Editing a nanobody against S-adenosylmethionine decarboxylase proenzyme

The target, S-adenosylmethionine decarboxylase proenzyme from a Dehalococcoidia bacterium: MHLAIDGYGADSAKLSDETLVFRFLDEYPNVIGMTKVAAPQVYSYTGKVPDDWGVSGFVIIAESHISVHTFPDKGYLNIDIFSCNDFDISTSLDDVKAAFGVKGEVKTWTMDRSFDHATPREAYAGMVRERVFLSTARGSGDA

The starting binder, a 112-residue nanobody: EVQLVESGGGLVQAGGSLRLSCVASGITDELLWMAWYRQPPGNERDWVATILARRTYYADSVKGRFTVSRDNAKNTLYLQMNSLEPEDTATYYCWDGDNNIWGQGTLVTVSS

The two are predicted to dock like this:
Amino acid sequence: MHLAIDGYGADSAKLSDETLVFRFLDEYPNVIGMTKVAAPQVYSYTGKVPDDWGVSGFVIIAESHISVHTFPDKGYLNIDIFSCNDFDISTSLDDVKAAFGVKGEVKTWTMDRSFDHATPREAYAGMVRERVFLSTARGSGDA
Amino acid sequence: EVQLVESGGGLVQAGGSLRLSCVASGITDELLWMAWYRQPPGNERDWVATILARRTYYADSVKGRFTVSRDNAKNTLYLQMNSLEPEDTATYYCWDGDNNIWGQGTLVTVSS
């Protein structure tokens, strides 16, 4: 299962905090029933333009991963949660919003990337159902 | 200003139980991300248990033995530790993830 999250209106102080990103990546594999292969790797990055900076990190989980990229000046982050096991998408979305203080819009994409679907039709139907569910559950703080 | 004060540490025999408390002060909003960490002697700080929003999460080494809970009326985070083992010996720290603030720690020693 793969959940991608774009979060807007996030807490700038949290987004710039390497320790907070590390703590999320260190704790969250257990939350989704996965075991880390190694400790998370977290880096502060400064790009070529003034507001292109933030914290980037990832953790490897068997043949899977979690990644976080933050953009504090933009109040924006993106997170990928890719697990070979299923996990509760709406719970993970709520956890991410709480952890990083996401108060604005949230865009989500879900895909069932398991190796064992009975047919391509079933794989597509599962992906469509999850996308529709998450679209209705996304945070809408924009006004 | 947010401050965290842990208490309830001490010496306990293996198989025993202990309850730690972390009192938060200076809070203006509900804390959404709080956790317990521990630092065994001569080692790095390890994650123990977390409350994120209203959900609880545990490290594999403590699942089934430790329970984290919160009393919002008292702004207090608890860690109930049962079936303690000598390897649980550590200084236990409360962490506030919303403000990135640590407490001073409380020492737990488990004797065989």
């Amino acid at each position: 299962m793969h959940l991608a999250i774009d979060g807007y209106g996030a807490d700038s102080a949290k987004l710039s905090d390497e320790t907070l990103v590390f703590r999320f990546l260190d704790e969250y594999p257990n939350v989704i029933g996965m075991t880390k292969v190694a400790a998370p790797q977290v880096y502060s990055y400064t790009g070529k333009v003034p507001d292109d900076w933030g914290v980037s990190g990832f953790v490897i989980i068997a043949e899977s991963h979690i990644s976080v990229h933050t953009f504090p000046d933009k109040g924006y982050l993106n997170i990928d949660i890719f697990s070979c096991n299923d996990f509760d998408i709406s719970t993970s979305l709520d956890d991410v919003k709480a952890a990083f203080g996401v108060k604005g819009e949230v865009k989500t994409w879900t895909m069932d990337r398991s190796f064992d679907h009975a047919t391509p039709r079933e794989a597509y139907a599962g992906m469509v159902r999850e996308r529709v569910f998450l679209s209705t559950a996304r945070g809408s703080g924009d006004a | 200003e947010v401050q965290l004060v842990e208490s309830g540490g001490g010496l306990v025999q293996a198989g025993g139980s202990l309850r730690l408390s972390c009192v938060a002060s200076g809070i203006t909003d509900e804390l959404l991300w709080m956790a317990w960490y521990r630092q065994p002697p001569g080692n790095e700080r390890d994650w123990v248990a977390t409350i994120l929003a209203r959900r609880t999460y545990y490290a594999d080494s403590v699942k089934g033995r430790f329970t984290v809970s919160r009393d919002n009326a008292k702004n207090t985070l608890y860690l109930q530790m049962n079936s303690l083992e000598p390897e649980d010996t550590a200084t236990y720290y409360c962490w506030d993830g919303d403000n990135n603030i640590w407490g001073q720690g409380t020492l737990v020693t488990v004797s065989s």

The site is mostly helical, with nonpolar target residues (L20, F24, V31, A98, A99) among charged ones (K14, D17, R23, E27, D95). The binder meets it with all three CDR loops and part of its framework. Numbering is sequential along each chain, without an antibody scheme.

Each step edits the current lead, the best binder so far. All structures and binding effects here are computed, and none has been checked by experiment.

1. Q: What does R55H do in the binder's CDR2? A: It is predicted to be beneficial. Histidine keeps arginine's contact with target T91 and adds a hydrogen bond to target D94, so a compact polar ring may suit this spot. Nearby, binder L52 gains target Y28 and loses target A98. The edit is carried forward.

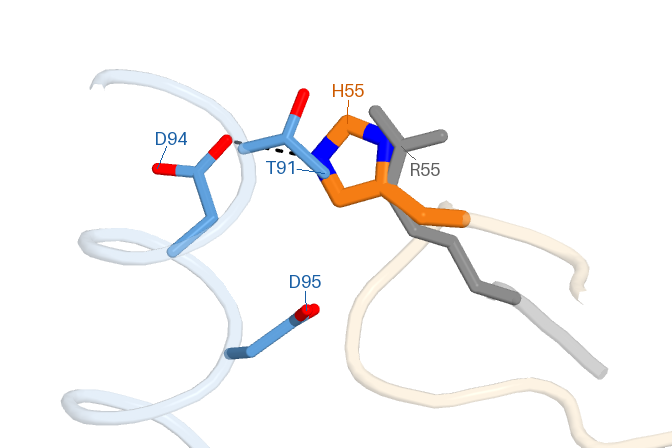
R55H beside target T91, D94 and D95, with the old side chain gray, the new one orange and target residues blue. The close-ups each come from a single predicted structure, whose polar contacts are dashed; the description keeps to bonds found in a majority of the models.

2. Q: How does Y57F, also in CDR2, fare? A: Predicted binding is sharply reduced. Tyrosine rests against target V31 and D95 and hydrogen bonds to the latter. Phenylalanine lacks the hydroxyl, which may matter, but the variant has no reliable modeled pose to show why.

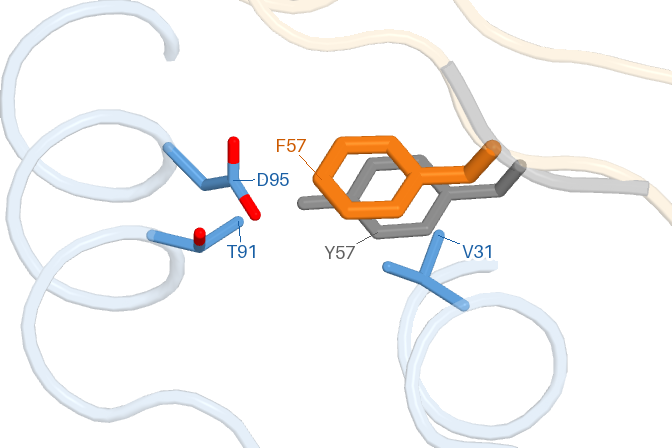
Y57F with target V31, T91 and D95.

3. Q: What about L32W in CDR1? A: It is predicted to be deleterious. Leucine and tryptophan both touch target A98, so the extra bulk finds no new partner. The contacts do not explain the decline.

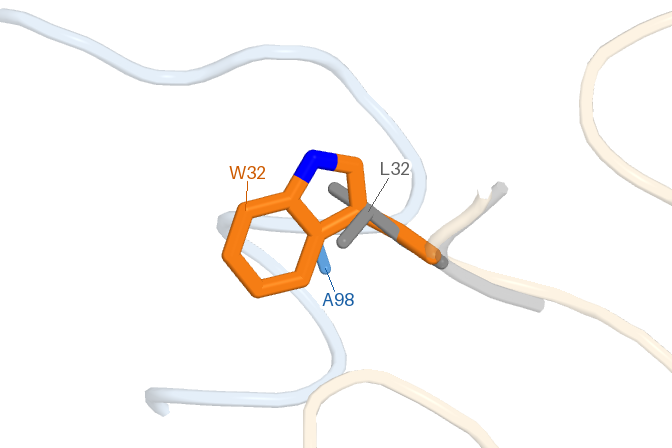
L32W next to target A98.

4. Q: What happens with Y57D? A: Predicted binding is greatly reduced, and the binder cannot be placed with confidence. Aspartate removes the ring that covers target V31 and would bring a negative charge near target D95, both plausible costs.

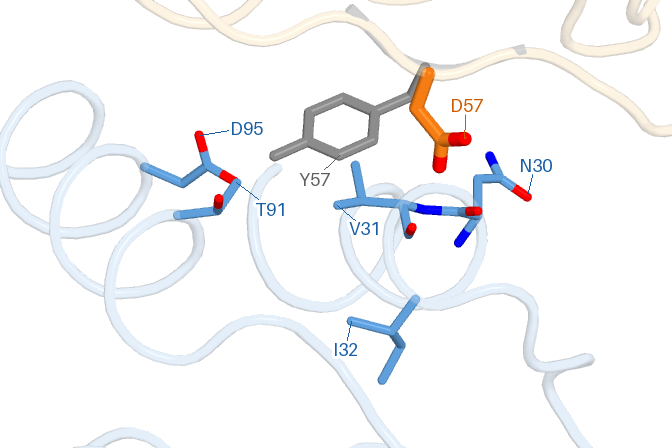
Y57D laid onto the current lead's pose, near target N30, V31 and D95.

5. Q: What is the effect of T50I in CDR2? A: Predicted binding is improved. Threonine hydrogen bonds to target E27 in the starting design but has no steady partner in the current lead. Isoleucine leans on that glutamate, perhaps on its nonpolar stem, while binder H55 gains a hydrogen bond to target D95. The current lead becomes R55H+T50I.

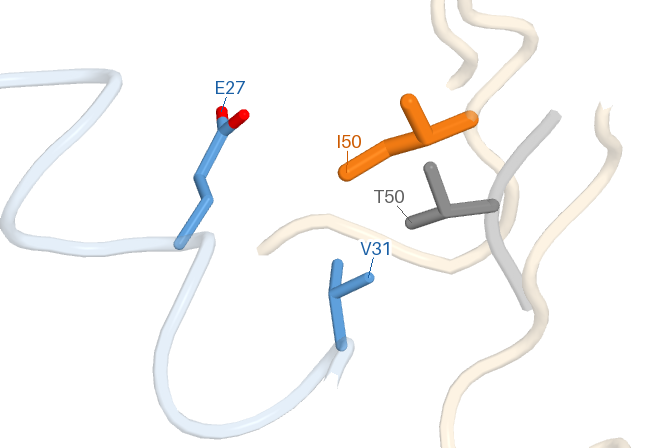
T50I with target E27 and V31.

6. Q: How does Y57I compare? A: The edit is predicted to be deleterious. Isoleucine keeps target V31 and reaches target N30, but gives up both the packing and the hydrogen bond with target D95. A nonpolar side chain seems to do only part of tyrosine's job.

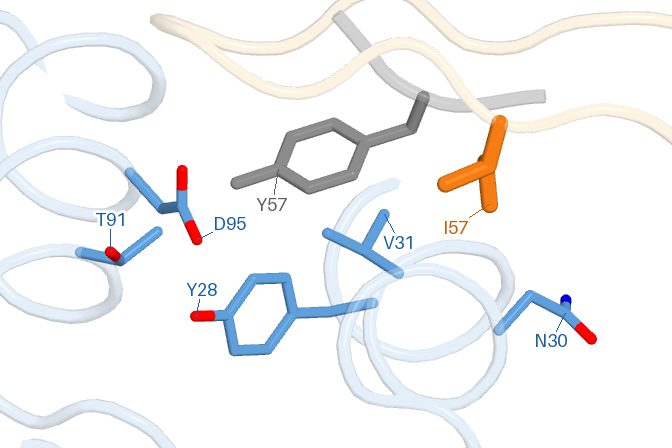
Y57I among target N30, V31 and D95.

7. Q: And Y57H? A: Predicted binding is reduced. Histidine preserves tyrosine's contacts with target V31 and D95, hydrogen bond included, yet binder H55 switches its bond from target D95 to D94 and binder L52 loses target Y28. The shorter ring may keep its partners at its neighbors' expense.

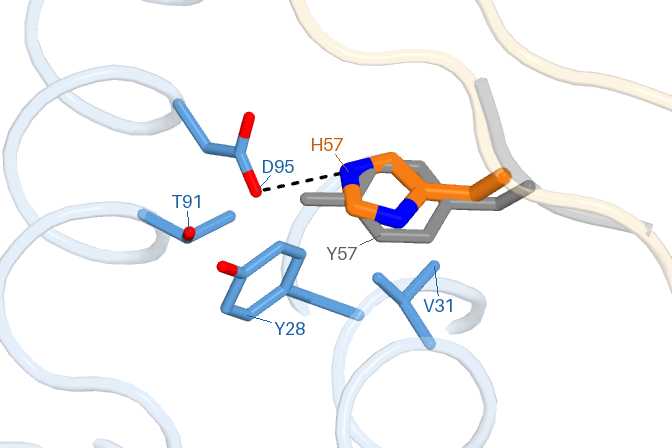
Y57H with target Y28, V31, T91 and D95.

8. Q: What does W33V do in CDR1? A: It is predicted to be strongly deleterious. Tryptophan spans a hydrophobic patch formed by target L20, F24 and A99. Valine is probably too small to cover it, though no trustworthy pose emerges.

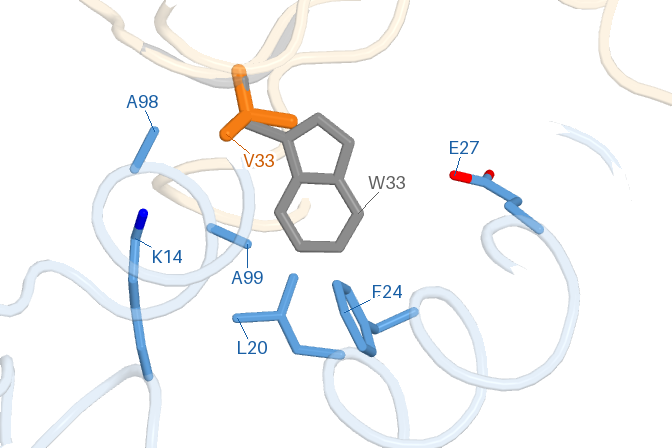
W33V laid onto the current lead's pose, near target L20, F24 and A99.

9. Q: What follows from D98R in CDR3? A: Predicted binding is reduced. Aspartate forms a salt bridge with target K14, whereas arginine puts a positive charge beside that lysine. New contacts with target R23, A98 and A99 apparently do not repay the exchange.

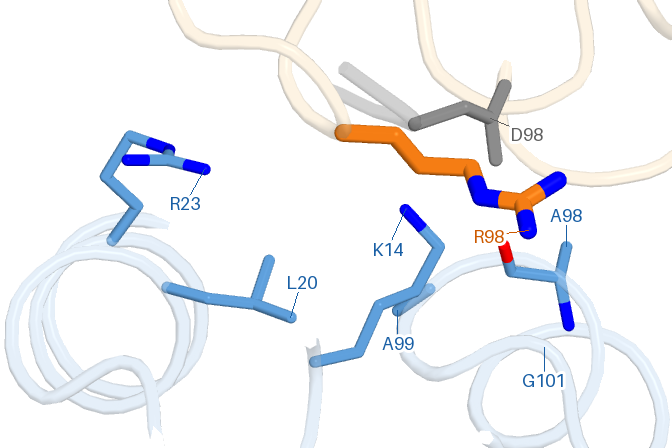
D98R with target K14, R23, A98 and A99.

10. Q: How about D98E? A: This is predicted to be deleterious. Glutamate keeps the salt bridge and adds a backbone hydrogen bond to target R23, but no longer nestles against target K14. Binder W95 also loses target L20, suggesting that length matters alongside charge.

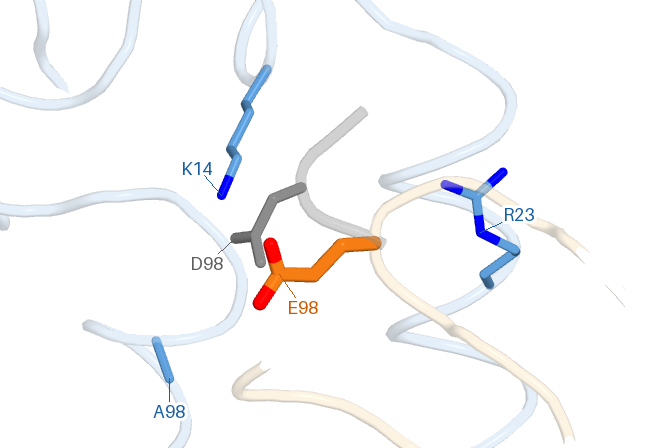
D98E beside target K14, R23 and A98.

11. Q: Where does W33F leave the design? A: Predicted binding is sharply reduced. Tryptophan's contacts with target L20, F24 and A99 give way to an uncertain pose. Aromatic character alone seems insufficient, and the patch may need the larger double ring.

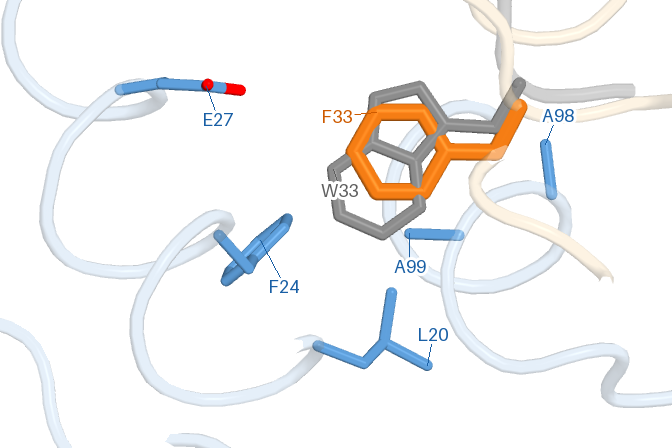
W33F with target L20, F24 and A99.

12. Q: What comes of D98G? A: It is predicted to be strongly deleterious. Glycine only grazes target K14 and L20, and the salt bridge is gone. It has no side chain to offer in exchange and may also loosen the loop.

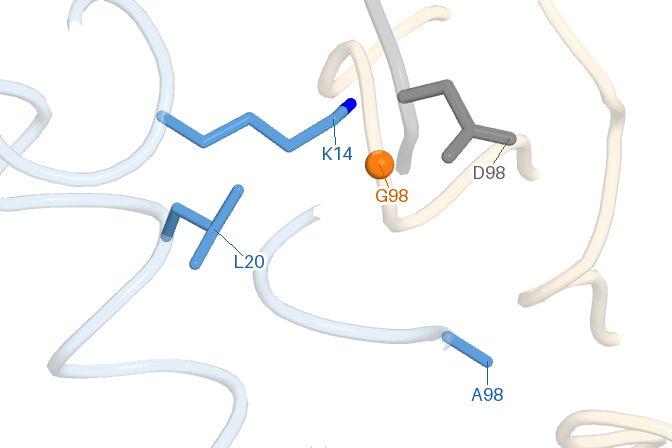
D98G near target K14, L20 and A98.

13. Q: How does Y57L turn out? A: Predicted binding is greatly reduced. Leucine holds on to target V31 alone, leaving target D95 without tyrosine's hydrogen bond. Binder D98 also loses its packing against target K14, so the disturbance appears to extend beyond CDR2.

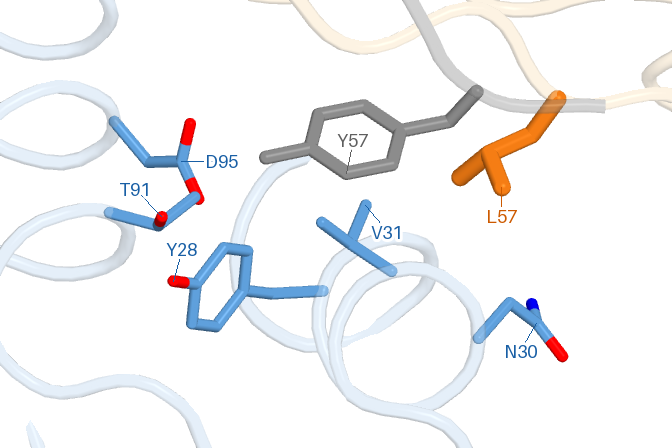
Y57L among target N30, V31 and D95.

14. Q: What is the result of D98W? A: It is predicted to be deleterious. Tryptophan lies against target K14, A98 and A99 and hydrogen bonds to the backbone of both alanines. It cannot form aspartate's salt bridge, however, and the broader contact seems not to compensate.

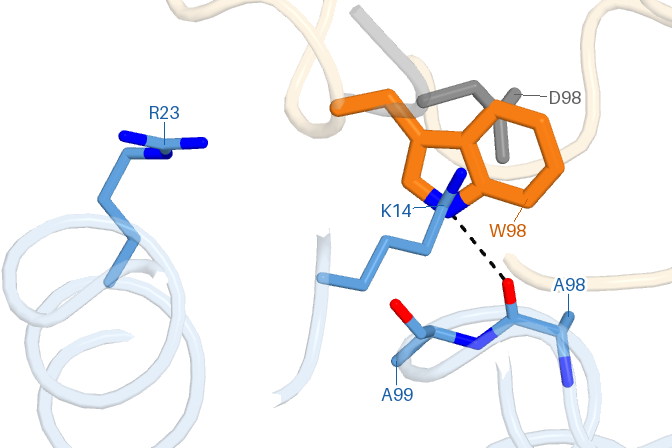
D98W with target K14, R23, A98 and A99.

15. Q: What does L52W do in CDR2? A: Predicted binding is sharply reduced. Tryptophan keeps leucine's partners, target Y28, D95 and A99, and adds target F24 and V31. But target D95 loses its hydrogen bond with binder H55 and its packing with binder Y57, which suggests that the big ring crowds its neighbors.

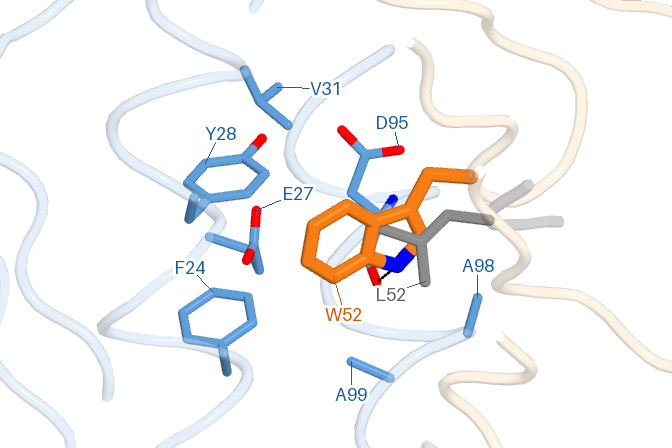
L52W among target F24, Y28, V31, D95 and A99.

16. Q: And L52S? A: The edit is predicted to be strongly deleterious, with no dependable pose. Small, polar serine probably cannot fill the space leucine occupies between target Y28, D95 and A99.

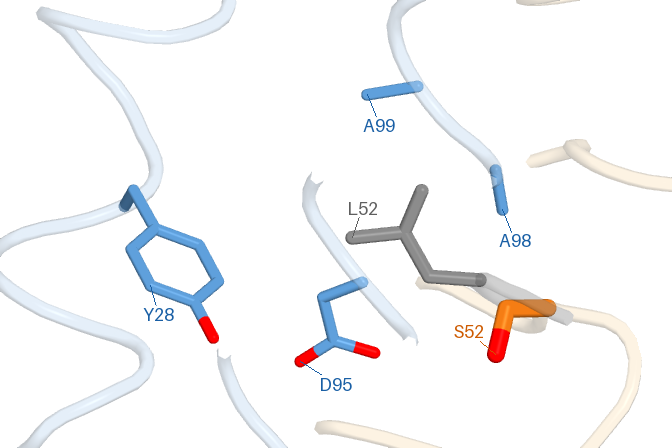
L52S laid onto the current lead's pose, near target Y28, D95, A98 and A99.

17. Q: What happens with T56I in CDR2? A: Predicted binding is improved. Neither threonine nor isoleucine makes lasting contact with the target, although binder Y37 gains packing against target E27. The effect may be indirect, and the contacts leave its cause open. The edit joins the current lead.

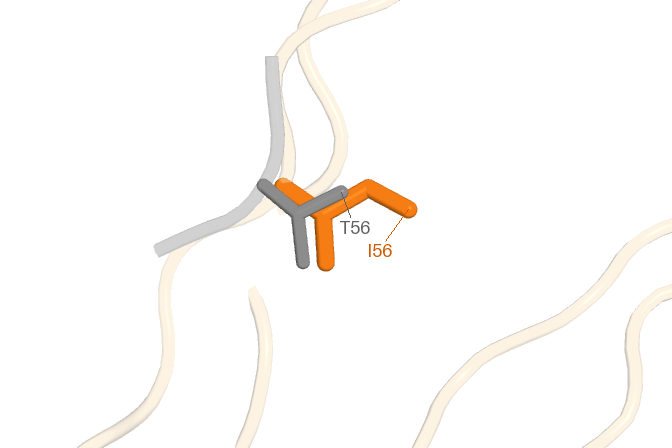
T56I, with no target residue close enough to draw.

18. Q: How does Y57I fare on this new lead? A: Predicted binding is greatly reduced, a larger drop than in step 6. Isoleucine again loses target D95 and now touches only target V31, while binder Y37 and W47 lose their packing against target E27. An edit's cost evidently can depend on its surroundings.

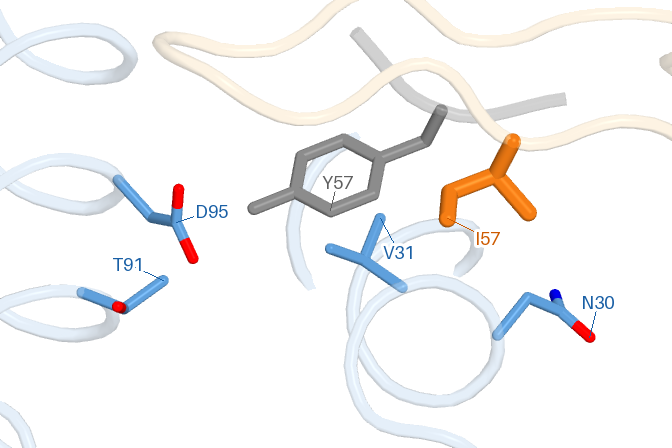
Y57I with target N30, V31, T91 and D95.

The best design is R55H+T50I+T56I, with a confidently modeled interface and predicted binding greatly improved over the start: EVQLVESGGGLVQAGGSLRLSCVASGITDELLWMAWYRQPPGNERDWVAIILARHIYYADSVKGRFTVSRDNAKNTLYLQMNSLEPEDTATYYCWDGDNNIWGQGTLVTVSS

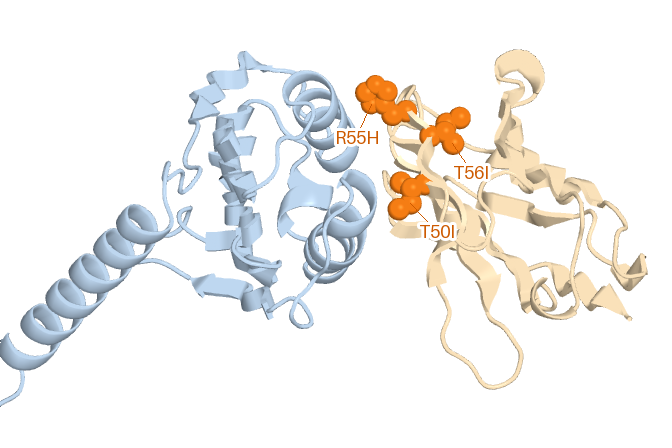
The final complex, with the target pale blue, the binder pale orange and the side chains that differ from the start as orange spheres.

So what does this target want? The predictions favor keeping four binder residues: tryptophan at 33 across target L20, F24 and A99; medium-sized, nonpolar leucine at 52 against target Y28, D95 and A99; tyrosine at 57 to cover target V31 and hydrogen bond to target D95; and short, acidic aspartate at 98 opposite target K14. Around them, binder Y37, W47, W95 and W102 engage the target helix bearing R23 and E27.

The predicted gains all lie in the binder's CDR2: histidine at 55 beside target D94 and D95, and isoleucine at 50 and 56, although neither isoleucine keeps a steady target contact in the final model. The predictions argue against shrinking binder positions 33 or 52, placing tryptophan at 32 or 52, replacing the tyrosine at 57, or changing the charge or length at 98. Extra contacts are a poor guide here when they come at the expense of existing ones.